The target is a rhodanese domain-containing protein from Ponticaulis sp.

Target sequence: MLAFINQNETRTLQMKRITAPLILSALTFCGIANAEGIRTPDEVVAHMVEGVDHVDNAYVQERMKANPDLLLLDVRTVPEFKAGRIEGATNVPRGVVEFRMADGNYSSDQEIIVTCSMGYRAADVTKTLEEMGYTNVRAHRGTRSWQEAELPFDPPPAEDDE

Starting minibinder: DELEYKYYLYLSLISYAFRDVGYNALEILSEFKKLYNQYDKFKTYSEMISFIVDYLSKKGYKIAKKVLLNYVVANHEELYNKYKDDFKDI

Backbone model:
Amino acid sequence: MLAFINQNETRTLQMKRITAPLILSALTFCGIANAEGIRTPDEVVAHMVEGVDHVDNAYVQERMKANPDLLLLDVRTVPEFKAGRIEGATNVPRGVVEFRMADGNYSSDQEIIVTCSMGYRAADVTKTLEEMGYTNVRAHRGTRSWQEAELPFDPPPAEDDE
Amino acid sequence: DELEYKYYLYLSLISYAFRDVGYNALEILSEFKKLYNQYDKFKTYSEMISFIVDYLSKKGYKIAKKVLLNYVVANHEELYNKYKDDFKDI
């Protein structure tokens, strides 16, 4: 029930910070929130991407060519994926990643590159997959970057593809 | 498809909210098994967010509805703009 002593209270109270080193508090907090402990959209994103280096389009293209067993994991919603996707991507929406990957037959050393629209969900999912024991996971900068580079982006088949 | 958007947003919010309050992947998977089929009882996304916050509150965790709204703005911007009135009570 109370898994963490004062965790929520601590997050709220520490927004008024001291210039001292963050060594003691770094393990339980993700930066400093605004006056009410409420993260802005930019701060939500900063928290999601923390500690993750994104790979660019060229990296993804090279890995797709070099490894036919690469799992290019698109964690966008199904409607986003149906509207268009990187060819060869497998759609596992972010909200079901823990379930679908636990229920799947992937080995822990499966090469996985996670993508989404802007790379934010991809970064968060990369951390989740690493926590689950996957050892070869990378986050892509996103399908927007792919489209801006005018790389192949295959919409689903026409409306006849139910 | 509006129902499909509702389902995937609901699960996206659960994954984010539970991780934000400190759940690990196995704990989230366990909660997912209890919650996954409850997405269709909400008339608005405000009700959906309120449900998630209240669920966590009953388990002793505190997360602001505004944080979940800001997650939607950052990660589901097109949905937010299309259904903005559904979030108006946040």
């Amino acid at each position: 029930m109370l898994a963490f002593i004062n965790q929520n209270e601590t997050r709220t109270l520490q927004m008024k910070r001291i210039t001292a080193p963050l060594i003691l508090s770094a393990l339980t907090f993700c930066g400093i929130a605004n006056a009410e402990g409420i993260r802005t959209p930019d701060e939500v994103v900063a928290h999601m991407v923390e500690g993750v280096d994104h790979v660019d389009n060229a990296y993804v293209q090279e890995r797709m060519k070099a490894n036919p067993d690469l799992l290019l994991l698109d964690v966008r919603t199904v409607p986003e994926f149906k509207a268009g996707r990187i060819e060869g991507a497998t759609n596992v929406p972010r909200g079901v990643v823990e379930f679908r990957m636990a229920d799947g037959n992937y080995s822990s050393d499966q090469e996985i590159i996670v993508t989404c629209s802007m790379g934010y969900r991809a970064a968060d999912v990369t951390k989740t997959l690493e926590e689950m024991g996957y050892t070869n996971v990378r986050a892509h900068r996103g399908t927007r970057s792919w489209q801006e580079a005018e790389l192949p982006f295959d919409p689903p088949p026409a409306e006849d593809d139910e | 498809d509006e129902l499909e958007y509702k389902y995937y947003l609901y699960l996206s919010l659960i994954s984010y909210a539970f991780r934000d309050v400190g759940y690990n992947a196995l704990e989230i998977l366990s909660e997912f098994k209890k919650l996954y089929n409850q997405y269709d009882k909400f008339k608005t996304y405000s009700e959906m967010i309120s449900f998630i916050v209240d669920y966590l509150s009953k388990k002793g965790y505190k997360i602001a509805k505004k944080v979940l709204l800001n997650y939607v703005v950052a990660n589901h911007e097109e949905l937010y703009n299309k259904y903005k009135d559904d979030f108006k009570d946040i």

All structures and mutation effects described here are computed predictions, not measurements.

The first candidate is Tyr16Asn, in binder helix 1, where the tyrosine rests against the target's Val44 and Met48. In the prediction, the mutation appears to impair binding severely. No reliable bound arrangement emerges, probably because a short, polar amide cannot cover this nonpolar patch. The starting sequence remains the working design.

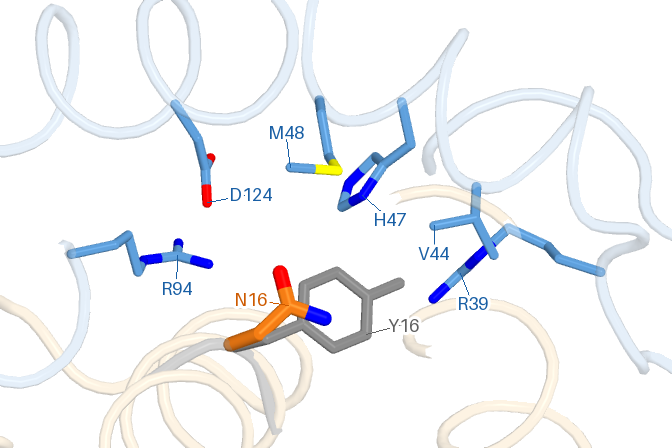
Tyr16Asn overlaid on the working design's pose, with the old side chain gray, the new one orange, and target residues including Val44 and Met48 blue. Only one of the repeated predictions is pictured each time, with dashes for its possible hydrogen bonds; the discussion ignores those that don't recur across predictions.

Lys59Ile changes a helix 3 residue with no consistent target contact. The predicted binding verdict is strongly unfavorable. The binder can no longer be placed with confidence, a result the contacts do not explain.

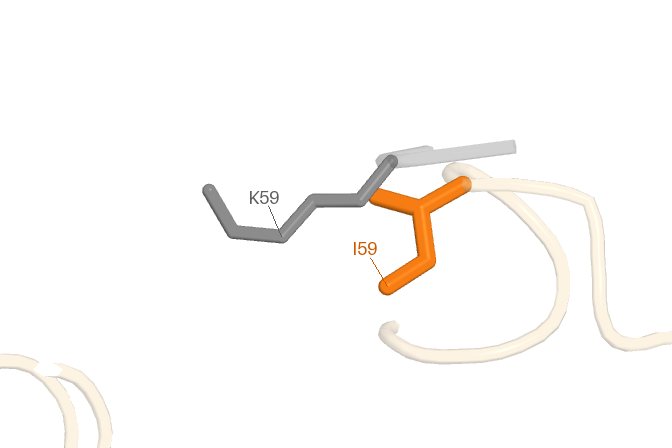
Lys59Ile overlaid on the earlier pose, with no target residue near enough to draw.

Tyr8Lys replaces a helix 1 ring that lies against the target's Thr77, Val78, Pro79 and Pro93. The result is modelled as a far looser binder than the working design. Its placement is uncertain, and a flexible, charged lysine is likely a poor substitute for a flat aromatic face among prolines.

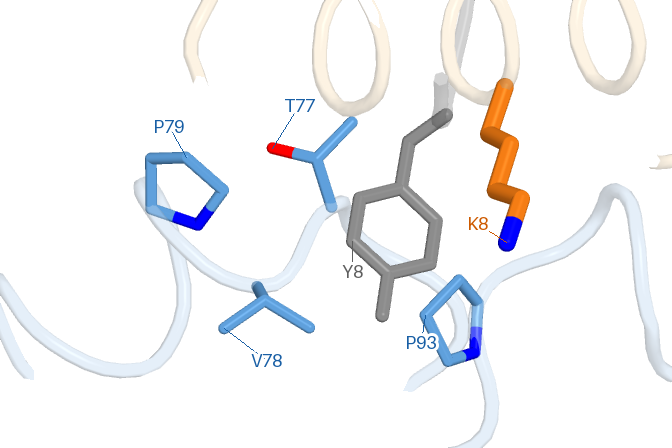
Tyr8Lys overlaid on the earlier pose beside target Thr77, Val78, Pro79 and Pro93.

Asn70Leu, in helix 4, removes an amide that hydrogen bonds to the backbone of target Arg39 and sits against Thr40 and Pro41. It appears highly detrimental to predicted binding, and no dependable complex forms. Leucine is similar in size but cannot make that hydrogen bond, which suggests the polar link matters.

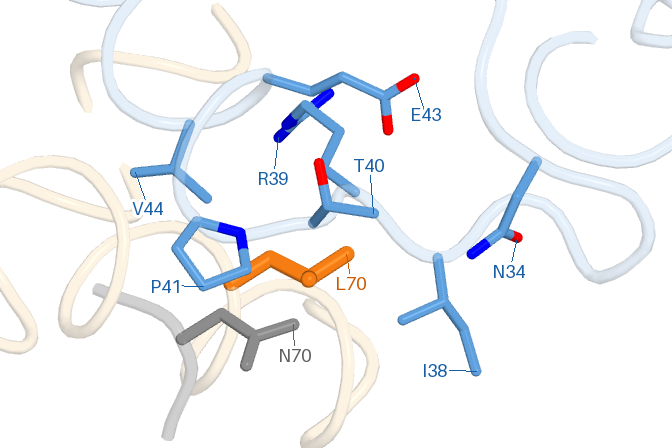
Asn70Leu overlaid on the earlier pose near target Arg39, Thr40 and Pro41.

Ile28Val shortens a helix 2 side chain that touches target Glu98. It appears to have essentially no effect on computed binding. Valine still reaches Glu98, so the extra carbon seems dispensable. The working design keeps isoleucine.

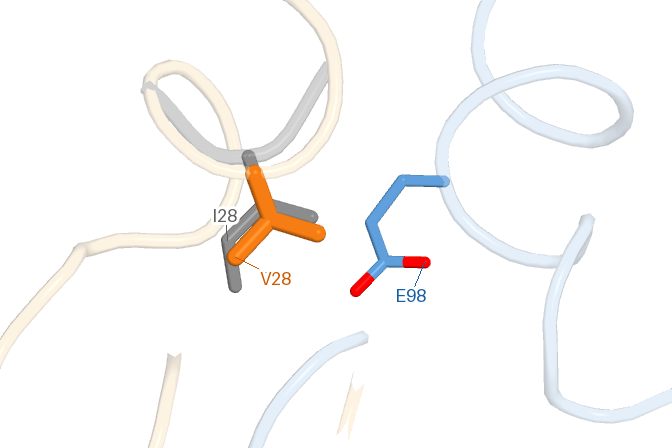
Ile28Val beside target Glu98.

Asp20Trp replaces the helix 1 residue that forms a salt bridge with target Arg39. Here the predicted verdict is very unfavorable, with no trustworthy docking. Tryptophan removes the complementary charge and adds considerable bulk, and either could be responsible.

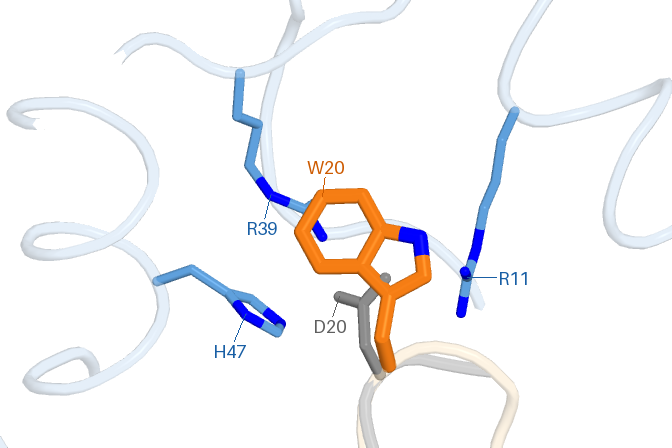
Asp20Trp overlaid on the earlier pose near target Arg11, Arg39 and His47.

Gly22Gln adds a side chain in the loop between binder helices 1 and 2, where glycine has no lasting target contact. This candidate is expected to bind much more loosely than the working design. It finds no clear position on the target. The contacts offer no explanation, though the turn may need glycine's backbone freedom.

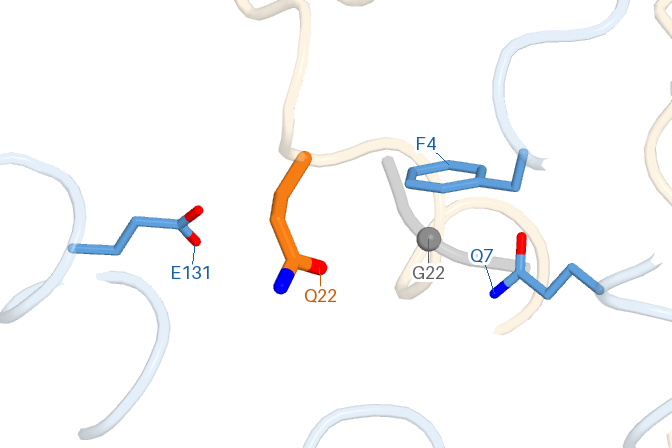
Gly22Gln overlaid on the earlier pose near target Phe4, Gln7 and Glu131.

Ser12Asp alters a helix 1 serine that only grazes the target's Arg94 and Gly95. The mutation appears greatly beneficial to predicted binding. Aspartate settles against Arg94, and the binder's Arg19 now also lies close to that arginine. A negative charge plausibly suits this spot and eases repulsion between the positive side chains, although no salt bridge from Asp12 is seen. Ser12Asp enters the working design.

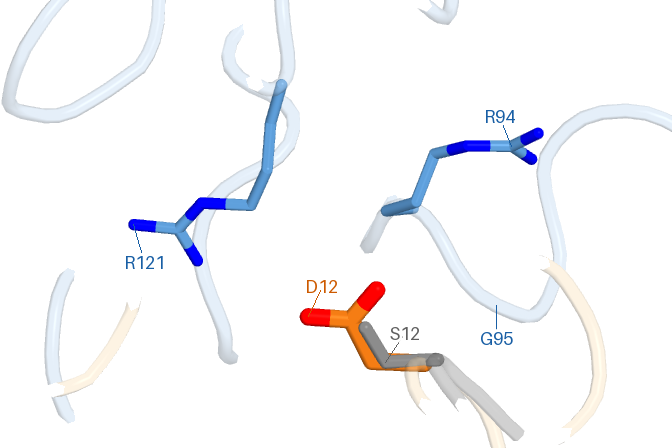
Ser12Asp with target Arg94, Gly95 and Arg121.

Tyr16Val returns to the helix 1 tyrosine, which now only brushes the target's Arg39, Val44, His47 and Met48. It appears to impair modelled binding. Valine holds no steady contact and the binder shifts, separating its Phe32 from target Val96 and its Val67 from target Ile38. Together with the asparagine result, this suggests that the position needs reach and that being nonpolar is not enough.

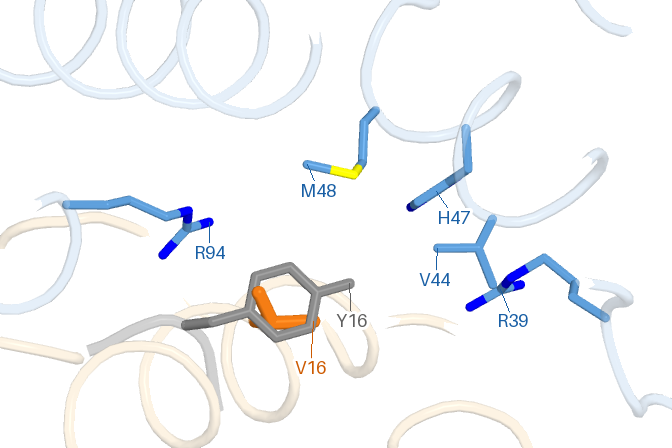
Tyr16Val with target Arg39, Val44, His47 and Met48.

Tyr71Phe removes the hydroxyl from a helix 4 ring lying on the target's Val44 and Met48. The computed verdict is strongly unfavorable. Phenylalanine keeps both contacts, so packing does not account for the loss. Tyr71 hydrogen bonds to target Arg94 in the starting design, hinting at a polar role, but that bond is not evident in the working design.

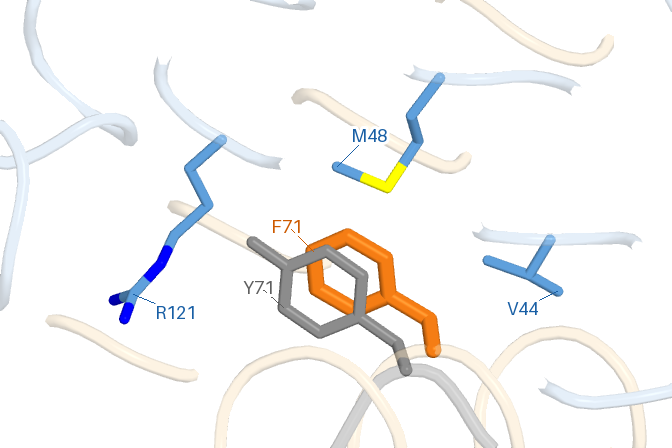
Tyr71Phe with target Val44, Met48 and Arg121.

Asp20Thr puts a small, neutral residue in place of the helix 1 aspartate paired with target Arg39. The result is predicted to bind more loosely than the working design. Threonine makes only glancing contact with Arg39. Since little bulk is added, the missing charge is the likely cause.

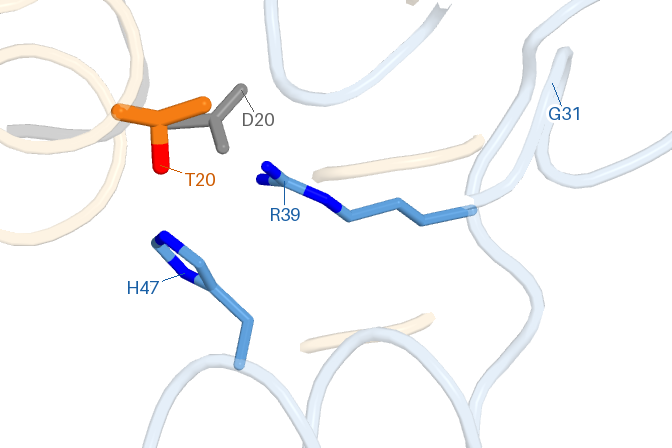
Asp20Thr with target Gly31, Arg39 and His47.

Arg19Met changes a helix 1 arginine that forms a salt bridge with target Glu131 and both touches and hydrogen bonds to Thr128, while sitting near the like charge of Arg94. It appears very detrimental to computed binding. No convincing bound pose remains. Any relief from repulsion is probably outweighed by the loss of polar interactions that methionine cannot replace.

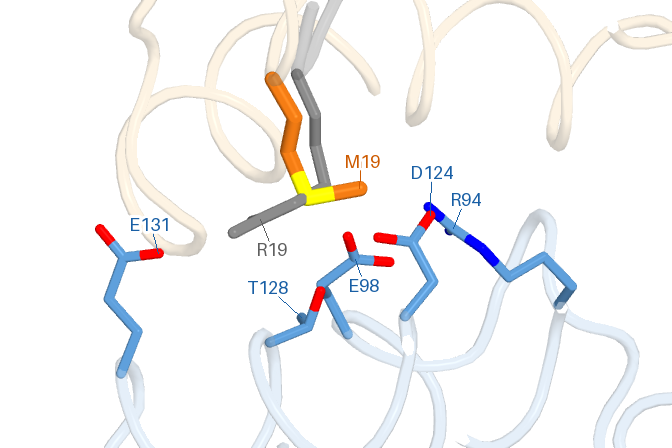
Arg19Met with target Arg94, Asp124, Thr128 and Glu131.

Ala74His enlarges a helix 4 residue in light contact with the target's Pro41, Val45 and Tyr120. The mutation appears to impair predicted binding sharply. The binder's placement becomes unreliable, perhaps because a ring does not fit where the helix passes close to the target.

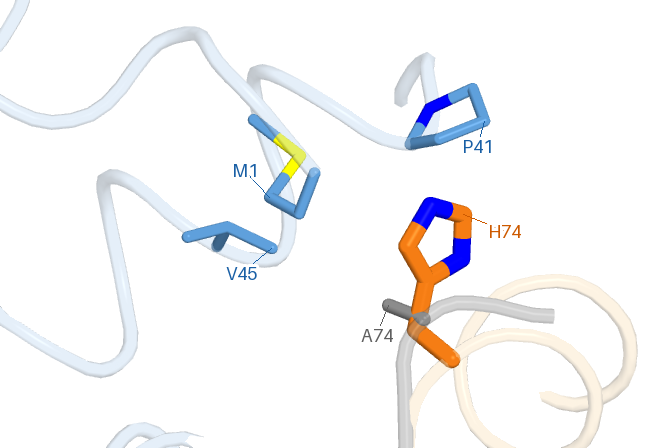
Ala74His with target Met1, Pro41 and Val45.

Tyr10Phe takes the hydroxyl off a helix 1 residue that has no regular contact with the target. The modelled verdict is unfavorable. Phenylalanine also stays out of the interface, while the binder's Ala25 loses its contact with target Met132. An indirect effect on how the helices sit is possible, but the local contacts give no reason.

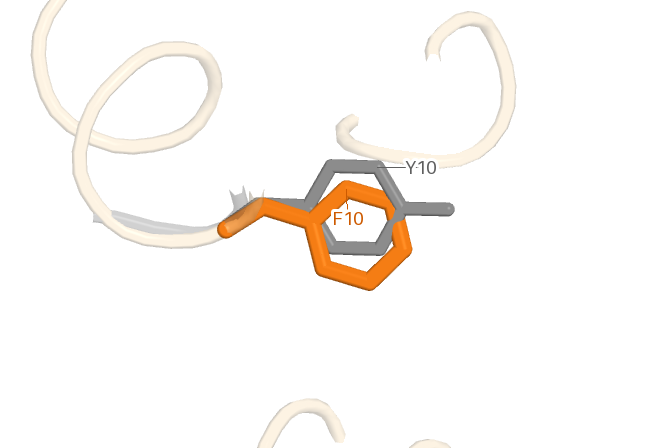
Tyr10Phe, with no target residue near enough to draw.

Ala64Asp lies in the binder loop before helix 4, where alanine just reaches target Ile38. This candidate is predicted to bind more tightly than the working design. Aspartate makes fuller contact with Ile38, and the binder's Ile28 regains its contact with target Glu98. Isoleucine offers no charge to pair with, so the gain may come from added packing or a steadier loop at the start of the helix. Ala64Asp is carried forward alongside Ser12Asp.

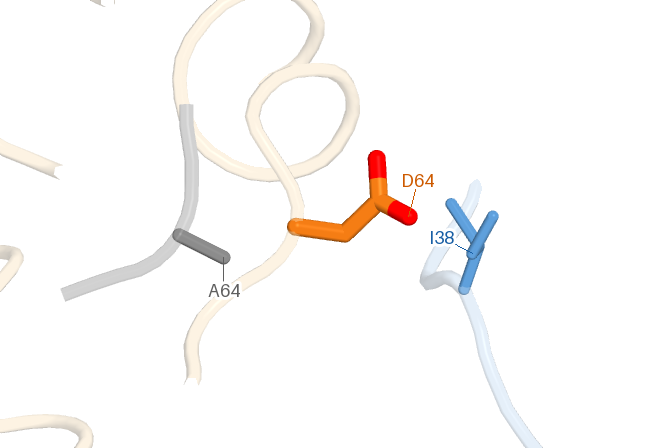
Ala64Asp beside target Ile38.

Leu29Glu introduces an acid in helix 2, where leucine lies against the target's Glu98 and Phe99. It appears detrimental to predicted binding. Glutamate keeps the contact with Phe99 but loses Glu98, consistent with like charges avoiding each other and with a less hydrophobic side chain.

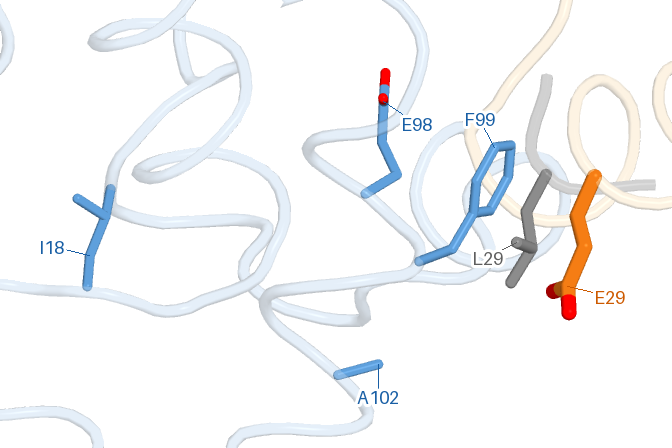
Leu29Glu with target Glu98, Phe99 and Ala102.

Asp20Gln swaps the helix 1 partner of target Arg39 for a longer, neutral amide. It appears to weaken computed binding. Glutamine only skims Arg39. Although binder Ala74 gains contact with target Pro41, binder Tyr16 leaves target Val44, and binder Arg19 loses its bonds to target Thr128 and Glu131. Every replacement tried at position 20 lacks the negative charge, the simplest common explanation.

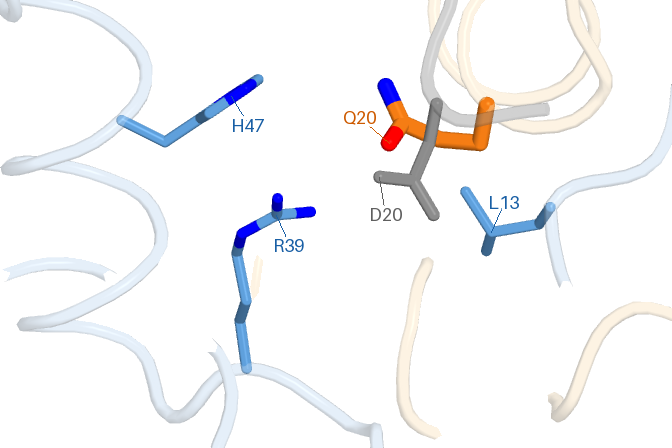
Asp20Gln with target Leu13, Arg39 and His47.

Val67Phe places an aromatic ring in helix 4, where valine rests on target Ile38. The predicted verdict is heavily unfavorable. Phenylalanine lies against target Arg39 instead, binder Tyr16 parts from target Val44, and binder Arg19 loses its hydrogen bond to target Thr128 and salt bridge with Glu131. The larger side chain probably unsettles helix 1 on the target.

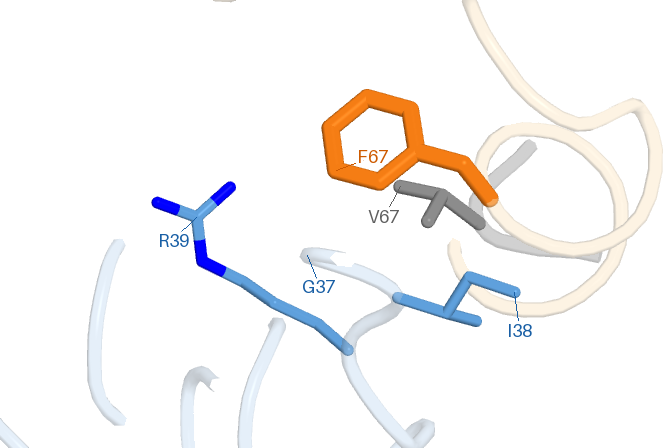
Val67Phe with target Gly37, Ile38 and Arg39.

The best design overall is Ser12Asp/Ala64Asp, which has a confidently modelled interface and is predicted to bind far better than the start.

Final sequence: DELEYKYYLYLDLISYAFRDVGYNALEILSEFKKLYNQYDKFKTYSEMISFIVDYLSKKGYKIDKKVLLNYVVANHEELYNKYKDDFKDI

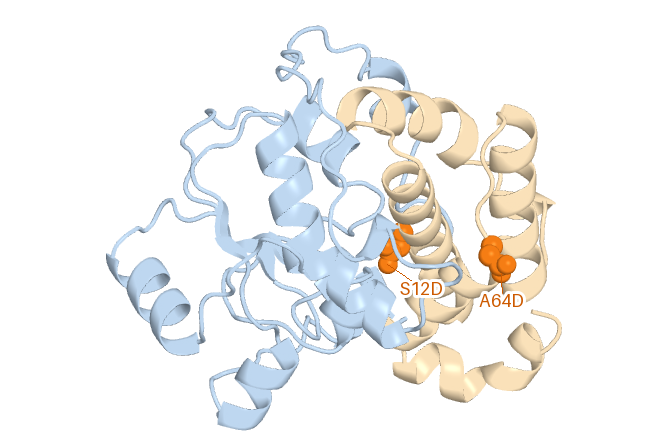
The whole final complex, with the target pale blue, the binder pale orange, and the changed side chains Asp12 and Asp64 as orange spheres.

The predictions favor a binder whose helix 1 complements the target's charges: aspartate at position 12 beside target Arg94, aspartate at 20 for target Arg39, and arginine at 19 for target Asp124, Thr128 and Glu131. They also favor tyrosine at binder position 8, against target Thr77, Val78 and Pro93, and at 16 and 71, around the target's Val44 and Met48 patch, with the hydroxyl retained at 71.

Along the target stretch from Ile38 to Pro41, the preferred binder residues are aspartate at 64, a compact valine at 67, a hydrogen-bonding asparagine at 70 and a small alanine at 74. In helix 2, nonpolar Leu29 suits target Glu98 and Phe99, and position 28 accepts isoleucine or valine. The binder's Glu4, Phe32 and Asn75 also contact the target, at Lys82, Phe99 and Arg121 respectively, but their alternatives are untested.

The predictions argue against neutralizing binder positions 19 or 20, shortening 16, adding bulk at 67 or 74, or placing lysine at 8 or glutamate at 29. They also favor keeping the binder's Tyr10, Gly22 and Lys59, where the mutations tried reduce expected binding even though these residues make no steady contact with the target.